Fitting a nanobody to the charged helices of YbgF

A protein surface that mixes acids, bases and hydrocarbon sets a binder an awkward problem. Covering the greasy patches means approaching charged groups, which give up their water reluctantly unless offered a partner. The mostly helical site considered here, on the bacterial Tol-Pal protein YbgF, is such a surface.

The target sequence is: MMQKASYAEATAAFSDFLQRNPNDSLADNARYWLGESYYARSDYPRAAETFLDAYEKNKTGPKAPDTLLKLGMALGKLDKKKEACASFRELSRSFPNATAQIKDKAAQESQRIGCS

The starting nanobody is: EVQLQASGGGLVQAGGSLRLSCAASRSLLFIGRAGWYRQAPGKQRELVASIDSDGILKYPDSVKGRFAISRDNAENTVYLQMNSLKPEDTAVYYCNTKDPLGKSFWGQGTQVTVSS

Here is the predicted structure of the unmutated complex.
């Protein structure tokens, strides 16, 4: 079973990989999982910053819908409702073919925080 | 790092029009607030137009009906259309954006001079 120490090790590993290999073909995935590791540790400010950077570096990549979902969720944890809603709205607008799982979660989170 | 480039200023006669542009180096416009401010010599910087993440527009009474803010997400650009210009509109105009975390970024100003 992986716990807090496991997330800290994952954070360090992804950060080190990105420092050494910022343009590697796996860099987009590594940025996403770095954000996930911050999110799992409840470090929502760093999670949001990491997800925003990941999205900006590849707005059309295969991780972009997942990244927008998590960015919105992290911003929601930071009580930044308007910004979270904008992230979910961008997900719907730009990725109509995202998986049902991602779209359903975005809708659920949008409803929970009161997006209109 | 966010870079903002404002352009489109110049000298124009009263009653004339100008269109200011503010190009952003990142996709700030879909999930944050963008605005135009102006500062005349010896005065405080004042808001002249804003558009938030929901698309809500705001204008002070001094420019309402004469100025129009818009944005082009494909070009990462915010515009300010200024019509029916008056000498009191003479100022340095600045664009401003906020990222989803609430961090503010300012562009270099562009001079607008309205002659009588």
């Amino acid at each position: 079973m992986m716990q807090k120490a496991s997330y800290a090790e994952a954070t360090a590993a992804f950060s080190d990989f990105l420092q050494r290999n910022p343009n590697d073909s796996l860099a987009d995935n590594a940025r996403y999982w770095l954000g996930e590791s911050y999110y799992a540790r409840s470090d929502y400010p760093r999670a949001a910053e990491t997800f925003l950077d990941a999205y900006e570096k590849n707005k059309t990549g295969p991780k972009a819908p997942d990244t927008l979902l998590k960015l919105g969720m992290a911003l929601g944890k930071l009580d930044k409702k308007k910004e979270a809603c904008a992230s979910f709205r961008e997900l719907s607008r730009s990725f109509p073919n995202a998986t049902a799982q991602i779209k359903d979660k975005a809708a659920q989170e949008s409803q929970r925080i009161g997006c209109s | 790092e966010v870079q903002l480039q404002a352009s489109g200023g110049g000298l124009v006669q009263a009653g004339g029009s100008l269109r200011l542009s503010c190009a952003a180096s990142r996709s700030l416009l879909f999930i944050g607030r963008a605005g135009w401010y102006r500062q005349a010599p010896g005065k405080q910087r004042e808001l002249v137009a804003s558009i938030d993440s929901d698309g809500i527009l705001k204008y002070p009474d001094s420019v309402k009906g004469r100025f129009a803010i818009s944005r082009d997400n494909a070009e990462n650009t915010v515009y300010l259309q200024m019509n029916s210009l008056k000498p009191e509109d003479t100022a340095v105009y600045y664009c401003n954006t906020k990222d989803p975390l609430g961090k503010s970024f300012w562009g270099q100003g562009t001079q607008v001079t309205v002659s009588s």

Residues are numbered sequentially along each chain, without an antibody numbering scheme. Every structure here, and every gain, loss or tie, is a computed estimate rather than a measurement. Each variant is compared with the parent sequence, meaning the best design so far.

We begin in the binder's CDR3 loop, where L101 rests against the target's E49. Does L101Y cost us any predicted binding?

Prediction: Yes, binding weakens, and the model cannot place the variant reliably. A rigid aromatic ring may suit this spot less well than a smaller aliphatic side chain. We keep leucine.

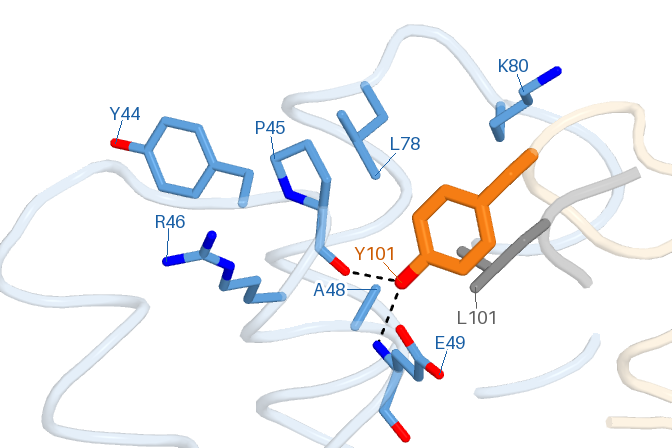
L101Y near the target's A48, E49 and K80, with the old side chain gray, the new one orange and target residues blue. Each close-up shows one of several predicted models, with close polar atoms joined by dashes; the discussion ignores those that don't recur across predictions.

Binder residue L28 in CDR1 grazes the target's E56, I56 in CDR2 has no consistent contact, and L101 lies on E49. Is L28N+I56T+L101I predicted to bind more strongly?

Prediction: Yes, it appears stronger, and becomes the parent sequence. I101 covers the target's A48 as well as E49, while N28 still only grazes E56 and T56 makes no lasting contact. The binder's D54 trades its salt bridge with R89 for one with K82, D99 settles against L52, and R26 leaves E56. Better packing may help, but no single mutation can take the credit.

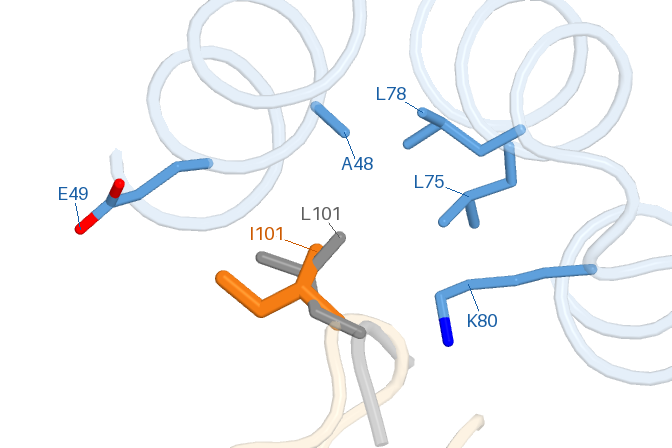
L101I, one of the combined mutations, beside the target's A48, E49 and L75.

The binder's I31, in CDR1, lightly touches the target's L52, L71, E83, A86 and E90. Is I31V a stronger binder than the parent sequence in the model?

Prediction: No, much weaker, with no dependable pose. Valine is just one carbon smaller, but a side chain that only just reaches its neighbours may have no length to spare.

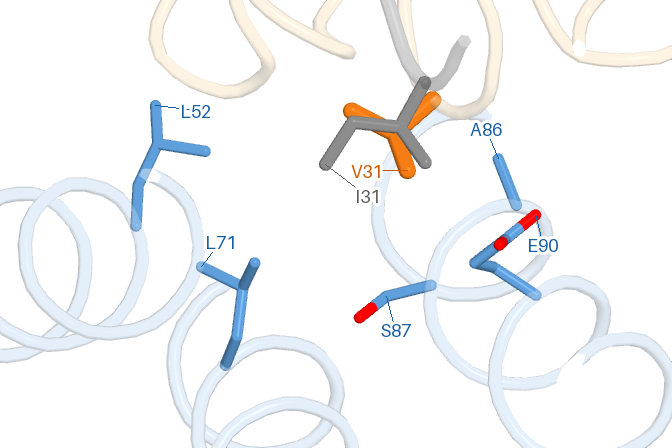
I31V among the target's L52, L71, A86 and E90.

Back at binder position 28, asparagine brushes the target's E56. Is N28D a favourable change for predicted binding?

Prediction: No, it is strongly unfavourable, and the binding geometry becomes uncertain. Aspartate keeps the shape but puts a negative charge near a glutamate, so repulsion is a likely cause.

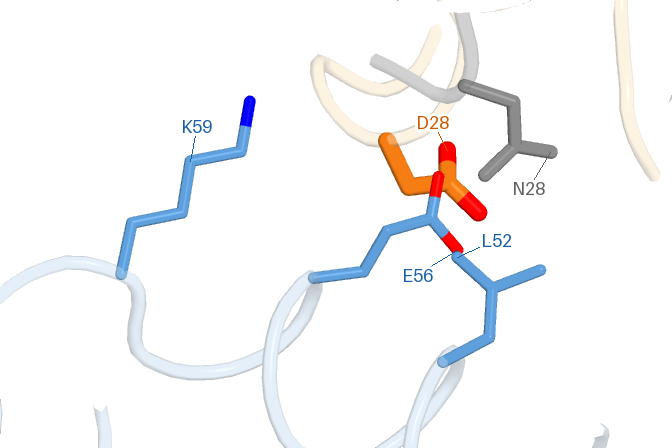
N28D laid onto the parent's pose, near the target's L52, E56 and K59.

In CDR3, the binder's D99 leans on the target's L52. Do we give up any computed binding with D99V?

Prediction: Yes, binding is lost, and no convincing complex emerges. Valine looks a natural partner for leucine, so that contact does not explain the result. Aspartate may help shape the loop.

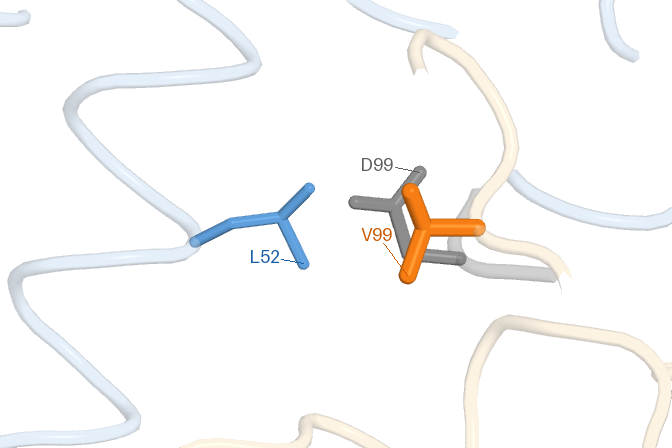
D99V next to the target's L52.

The binder's S53, in CDR2, has a backbone hydrogen bond with the target's R89. Is S53H expected to bind more tightly?

Prediction: No, it appears far weaker. There is no trustworthy pose to inspect, and the old contact does not tell us why histidine fares so badly.

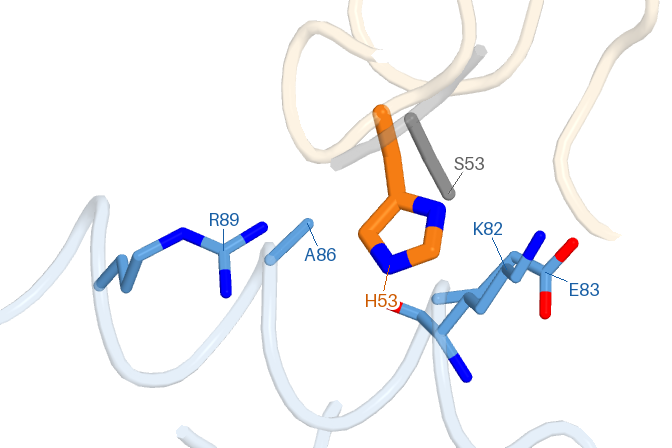
S53H laid onto the parent's pose, by the target's K82, E83, A86 and R89.

In CDR1, the binder's S27 sits at the edge of the target's E56 and K59. Does S27D make a stronger modelled binder than the parent sequence?

Prediction: No, a weaker one, without a well-defined pose. Aspartate could in principle pair with K59, but repulsion from E56 may outweigh that.

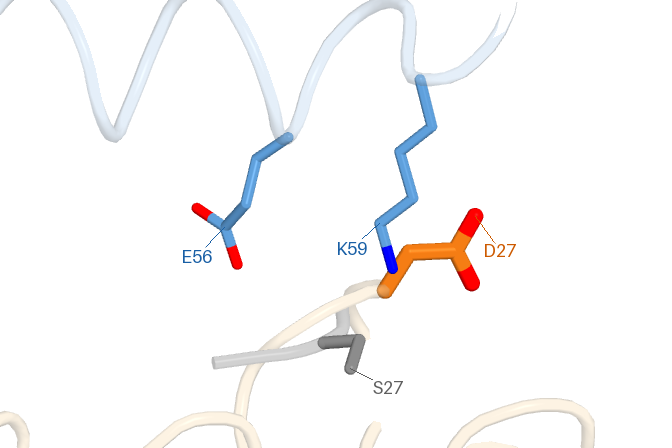
S27D laid onto the parent's pose, beside the target's E56 and K59.

The same serine, with its light hold on E56 and K59, can also be swapped for a hydrocarbon side chain. Is S27V favourable for predicted binding?

Prediction: Yes, and it is carried forward. V27 itself only skims E56, but the binder's N28 gains a backbone hydrogen bond with that residue, and framework residue N73 meets the target's R93. The benefit may be indirect, with branched valine steadying the loop.

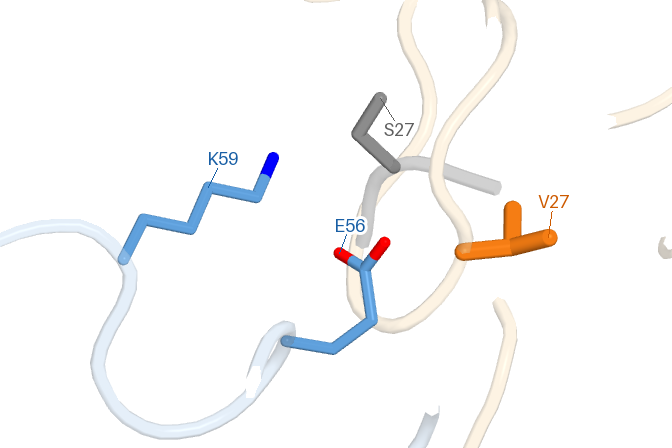
S27V alongside the target's E56 and K59.

The binder's D54, in CDR2, lies against the target's K82 and forms a salt bridge with it. Does D54E carry a cost in predicted binding?

Prediction: Yes, binding drops. Glutamate keeps both the packing and the salt bridge, so the contacts offer no explanation. The longer side chain may lose more freedom to make the same pairing.

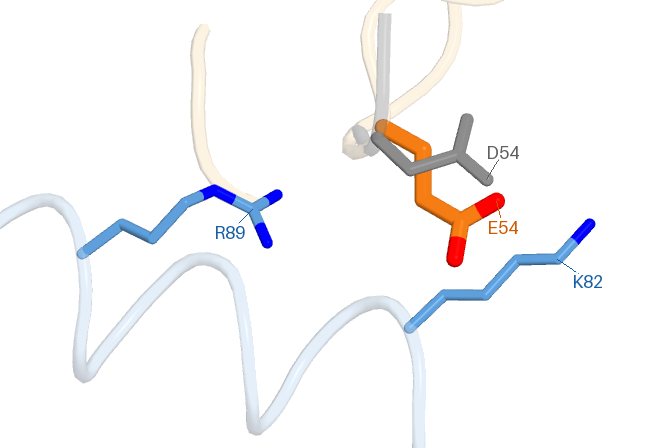
D54E with the target's K82 and R89.

P100, in the binder's CDR3, nestles against the target's L52, L75 and E83. Is P100F predicted to bind more strongly?

Prediction: No, it appears weaker. Phenylalanine keeps those partners, reaches A48 and E49, and adds a backbone hydrogen bond with K80, but the whole binder shifts. Its N28 and F30 move onto L52, with F30 also meeting Y55, while the N28 bond to E56, the N73 contact with R93 and the D99 contact with L52 disappear. The local gains apparently fail to pay for the displacement.

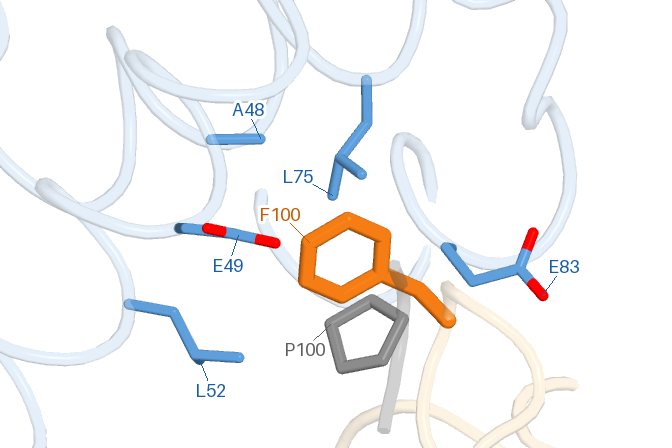
P100F against the target's A48, E49, L52, L75 and E83.

Across the binder's loops, N28 bonds through the backbone with the target's E56, D52 forms a salt bridge with K82, and I101 covers A48 and E49. Does N28E+D52L+I101M outdo the parent sequence in computed binding?

Prediction: No, it is much weaker and cannot be placed with confidence. Bringing an acid near E56 and removing a partner of K82 are both plausible causes, though their effects cannot be separated from each other or from methionine's.

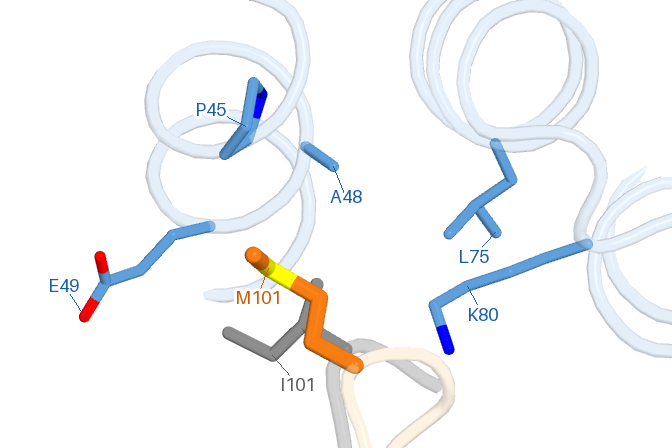
I101M, one of the combined mutations, laid onto the parent's pose near the target's A48, E49 and L75.

The binder's S53 still has its backbone bond with the target's R89. Would S53I be a favourable change in the model?

Prediction: It is neutral, so serine stays. Isoleucine packs on K82, E83 and A86 in place of the R89 bond. The binder's S25 gains a backbone bond with K59, and N28 turns from E56 to pack and bond with L52, while N73 leaves R93 and D99 leaves L52. Gains and losses seem to cancel.

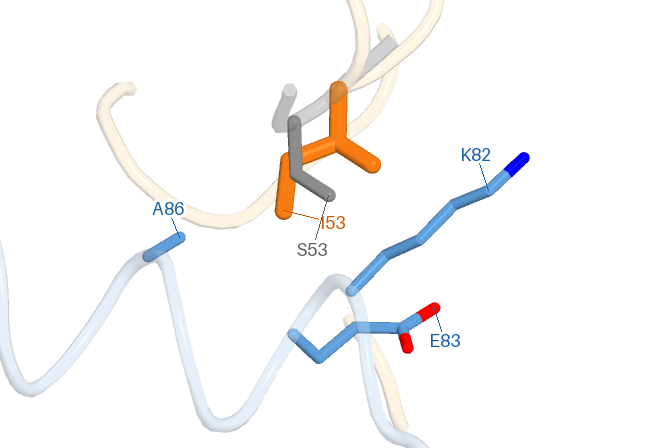
S53I beside the target's K82, E83 and A86.

Histidine at binder position 53 comes up again, now with V27 in the parent sequence and serine still bonded to R89. Does S53H cost predicted binding here?

Prediction: Yes, a great deal, and again the pose is unresolved. Since isoleucine is tolerated, simply being larger than serine is unlikely to be the problem.

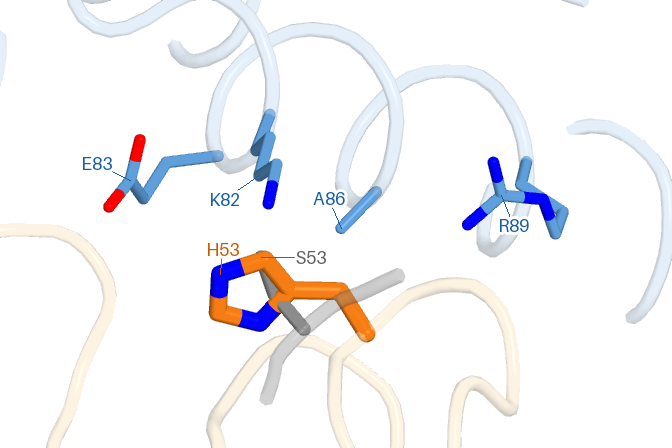
S53H near the target's K82, E83, A86 and R89.

The binder's N28, with its backbone bond to the target's E56, was originally a leucine. Is the reversion N28L expected to bind more strongly?

Prediction: No, it appears weaker. Leucine keeps the bond and packs on L52, Y55 and E56, and the binder's F30 also reaches Y55, so the contacts alone do not explain the loss. This partly polar spot may prefer a neutral amide. The reversion does suggest that L28N contributed to the earlier combined gain.

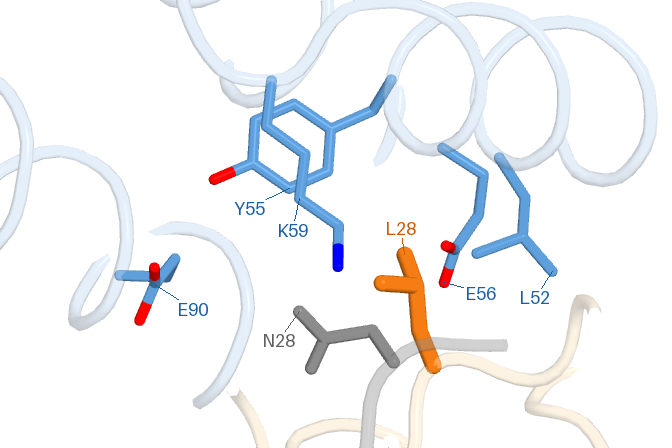
N28L among the target's L52, Y55, E56, K59 and E90.

In CDR1, the binder's F30 makes only glancing contact with the target's A86, E90 and R93. Is F30N a stronger predicted binder than the parent sequence?

Prediction: Yes, much stronger, and it is the new parent sequence. N30 hydrogen bonds to E90. The binder's N28 exchanges its E56 bond for one with Y55, R26 gains a backbone bond with K59, and I31 packs on A86. A small amide probably suits these charged neighbours better than a loosely seated ring.

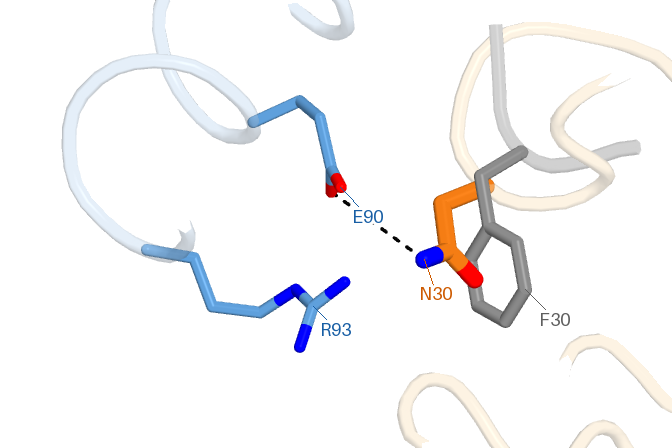
F30N by the target's E90 and R93.

The binder's V27 only skims the target's E56. Is trimming it with V27A favourable for computed binding?

Prediction: No, unfavourable. Alanine brushes E56 and K59, much as serine did. With so little direct contact either way, the result fits the idea that valine supports the loop's shape.

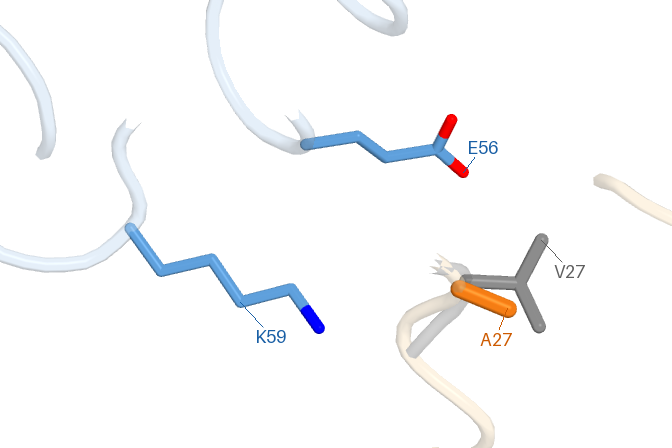
V27A near the target's E56 and K59.

In this parent sequence too, the binder's S53 has a backbone bond with the target's R89. Does S53Y cost us anything in predicted binding?

Prediction: No, it gains binding, and we keep it. Tyrosine packs on K82 and E83 while preserving the R89 bond, a combination isoleucine did not achieve. The binder's N28 regains its E56 bond and I31 leaves A86. R26 loses its K59 bond but also escapes the like charge of K57. Added packing may explain the gain, though histidine's poor showing on earlier parents remains unexplained.

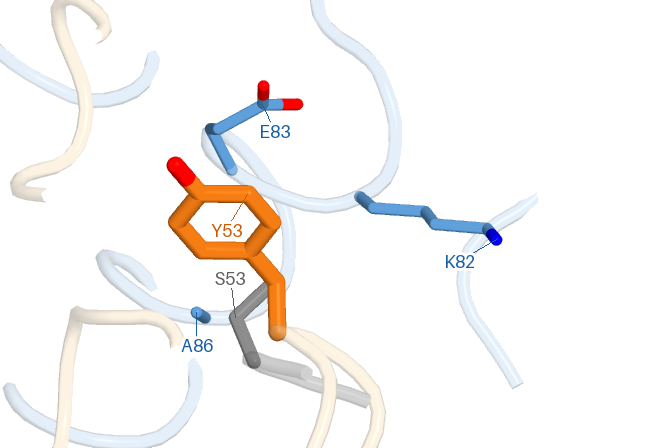
S53Y against the target's K82, E83 and A86.

That makes S27V+L28N+F30N+S53Y+I56T+L101I the best design overall, predicted to bind far better than the start and with a confidently modelled interface.

Its sequence is: EVQLQASGGGLVQAGGSLRLSCAASRVNLNIGRAGWYRQAPGKQRELVASIDYDGTLKYPDSVKGRFAISRDNAENTVYLQMNSLKPEDTAVYYCNTKDPIGKSFWGQGTQVTVSS

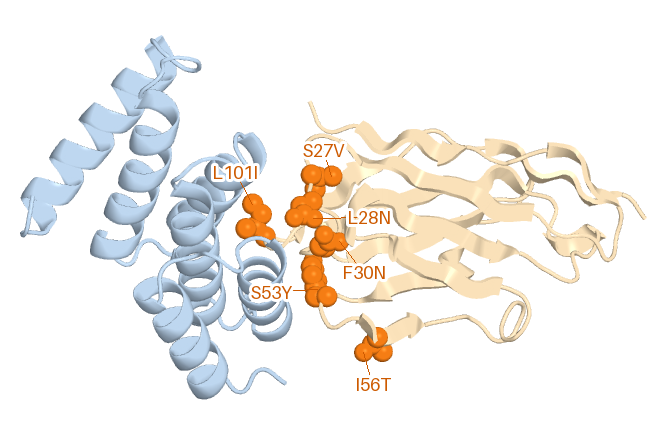
The final complex, with the target pale blue, the binder pale orange and the side chains that differ from the start as orange spheres.

So what does this target want? In CDR1, the predictions favour neutral amides at binder positions 28 and 30, with N28 bonding to the target's Y55, E56 and E90, and N30 lying against E90. They favour valine at 27 and the full length of isoleucine at 31, which ends up on Y55 and E90.

In CDR2, they favour tyrosine at 53 over the target's K82 and E83, flanked by aspartates: D52 forms a salt bridge with K82 and D54 packs against it. In CDR3, D99, a compact P100 and an aliphatic I101 cover the patch around the target's A48, L52 and L75, while framework N73 rests on R93.

The predictions argue against acids at binder positions 27 and 28, histidine at 53, a longer acid at 54, valine at 31 or 99, and aromatic rings at 30, 100 or 101. Touching more of the target is not enough, and each side chain has to suit its neighbours while letting the rest of the binder stay seated.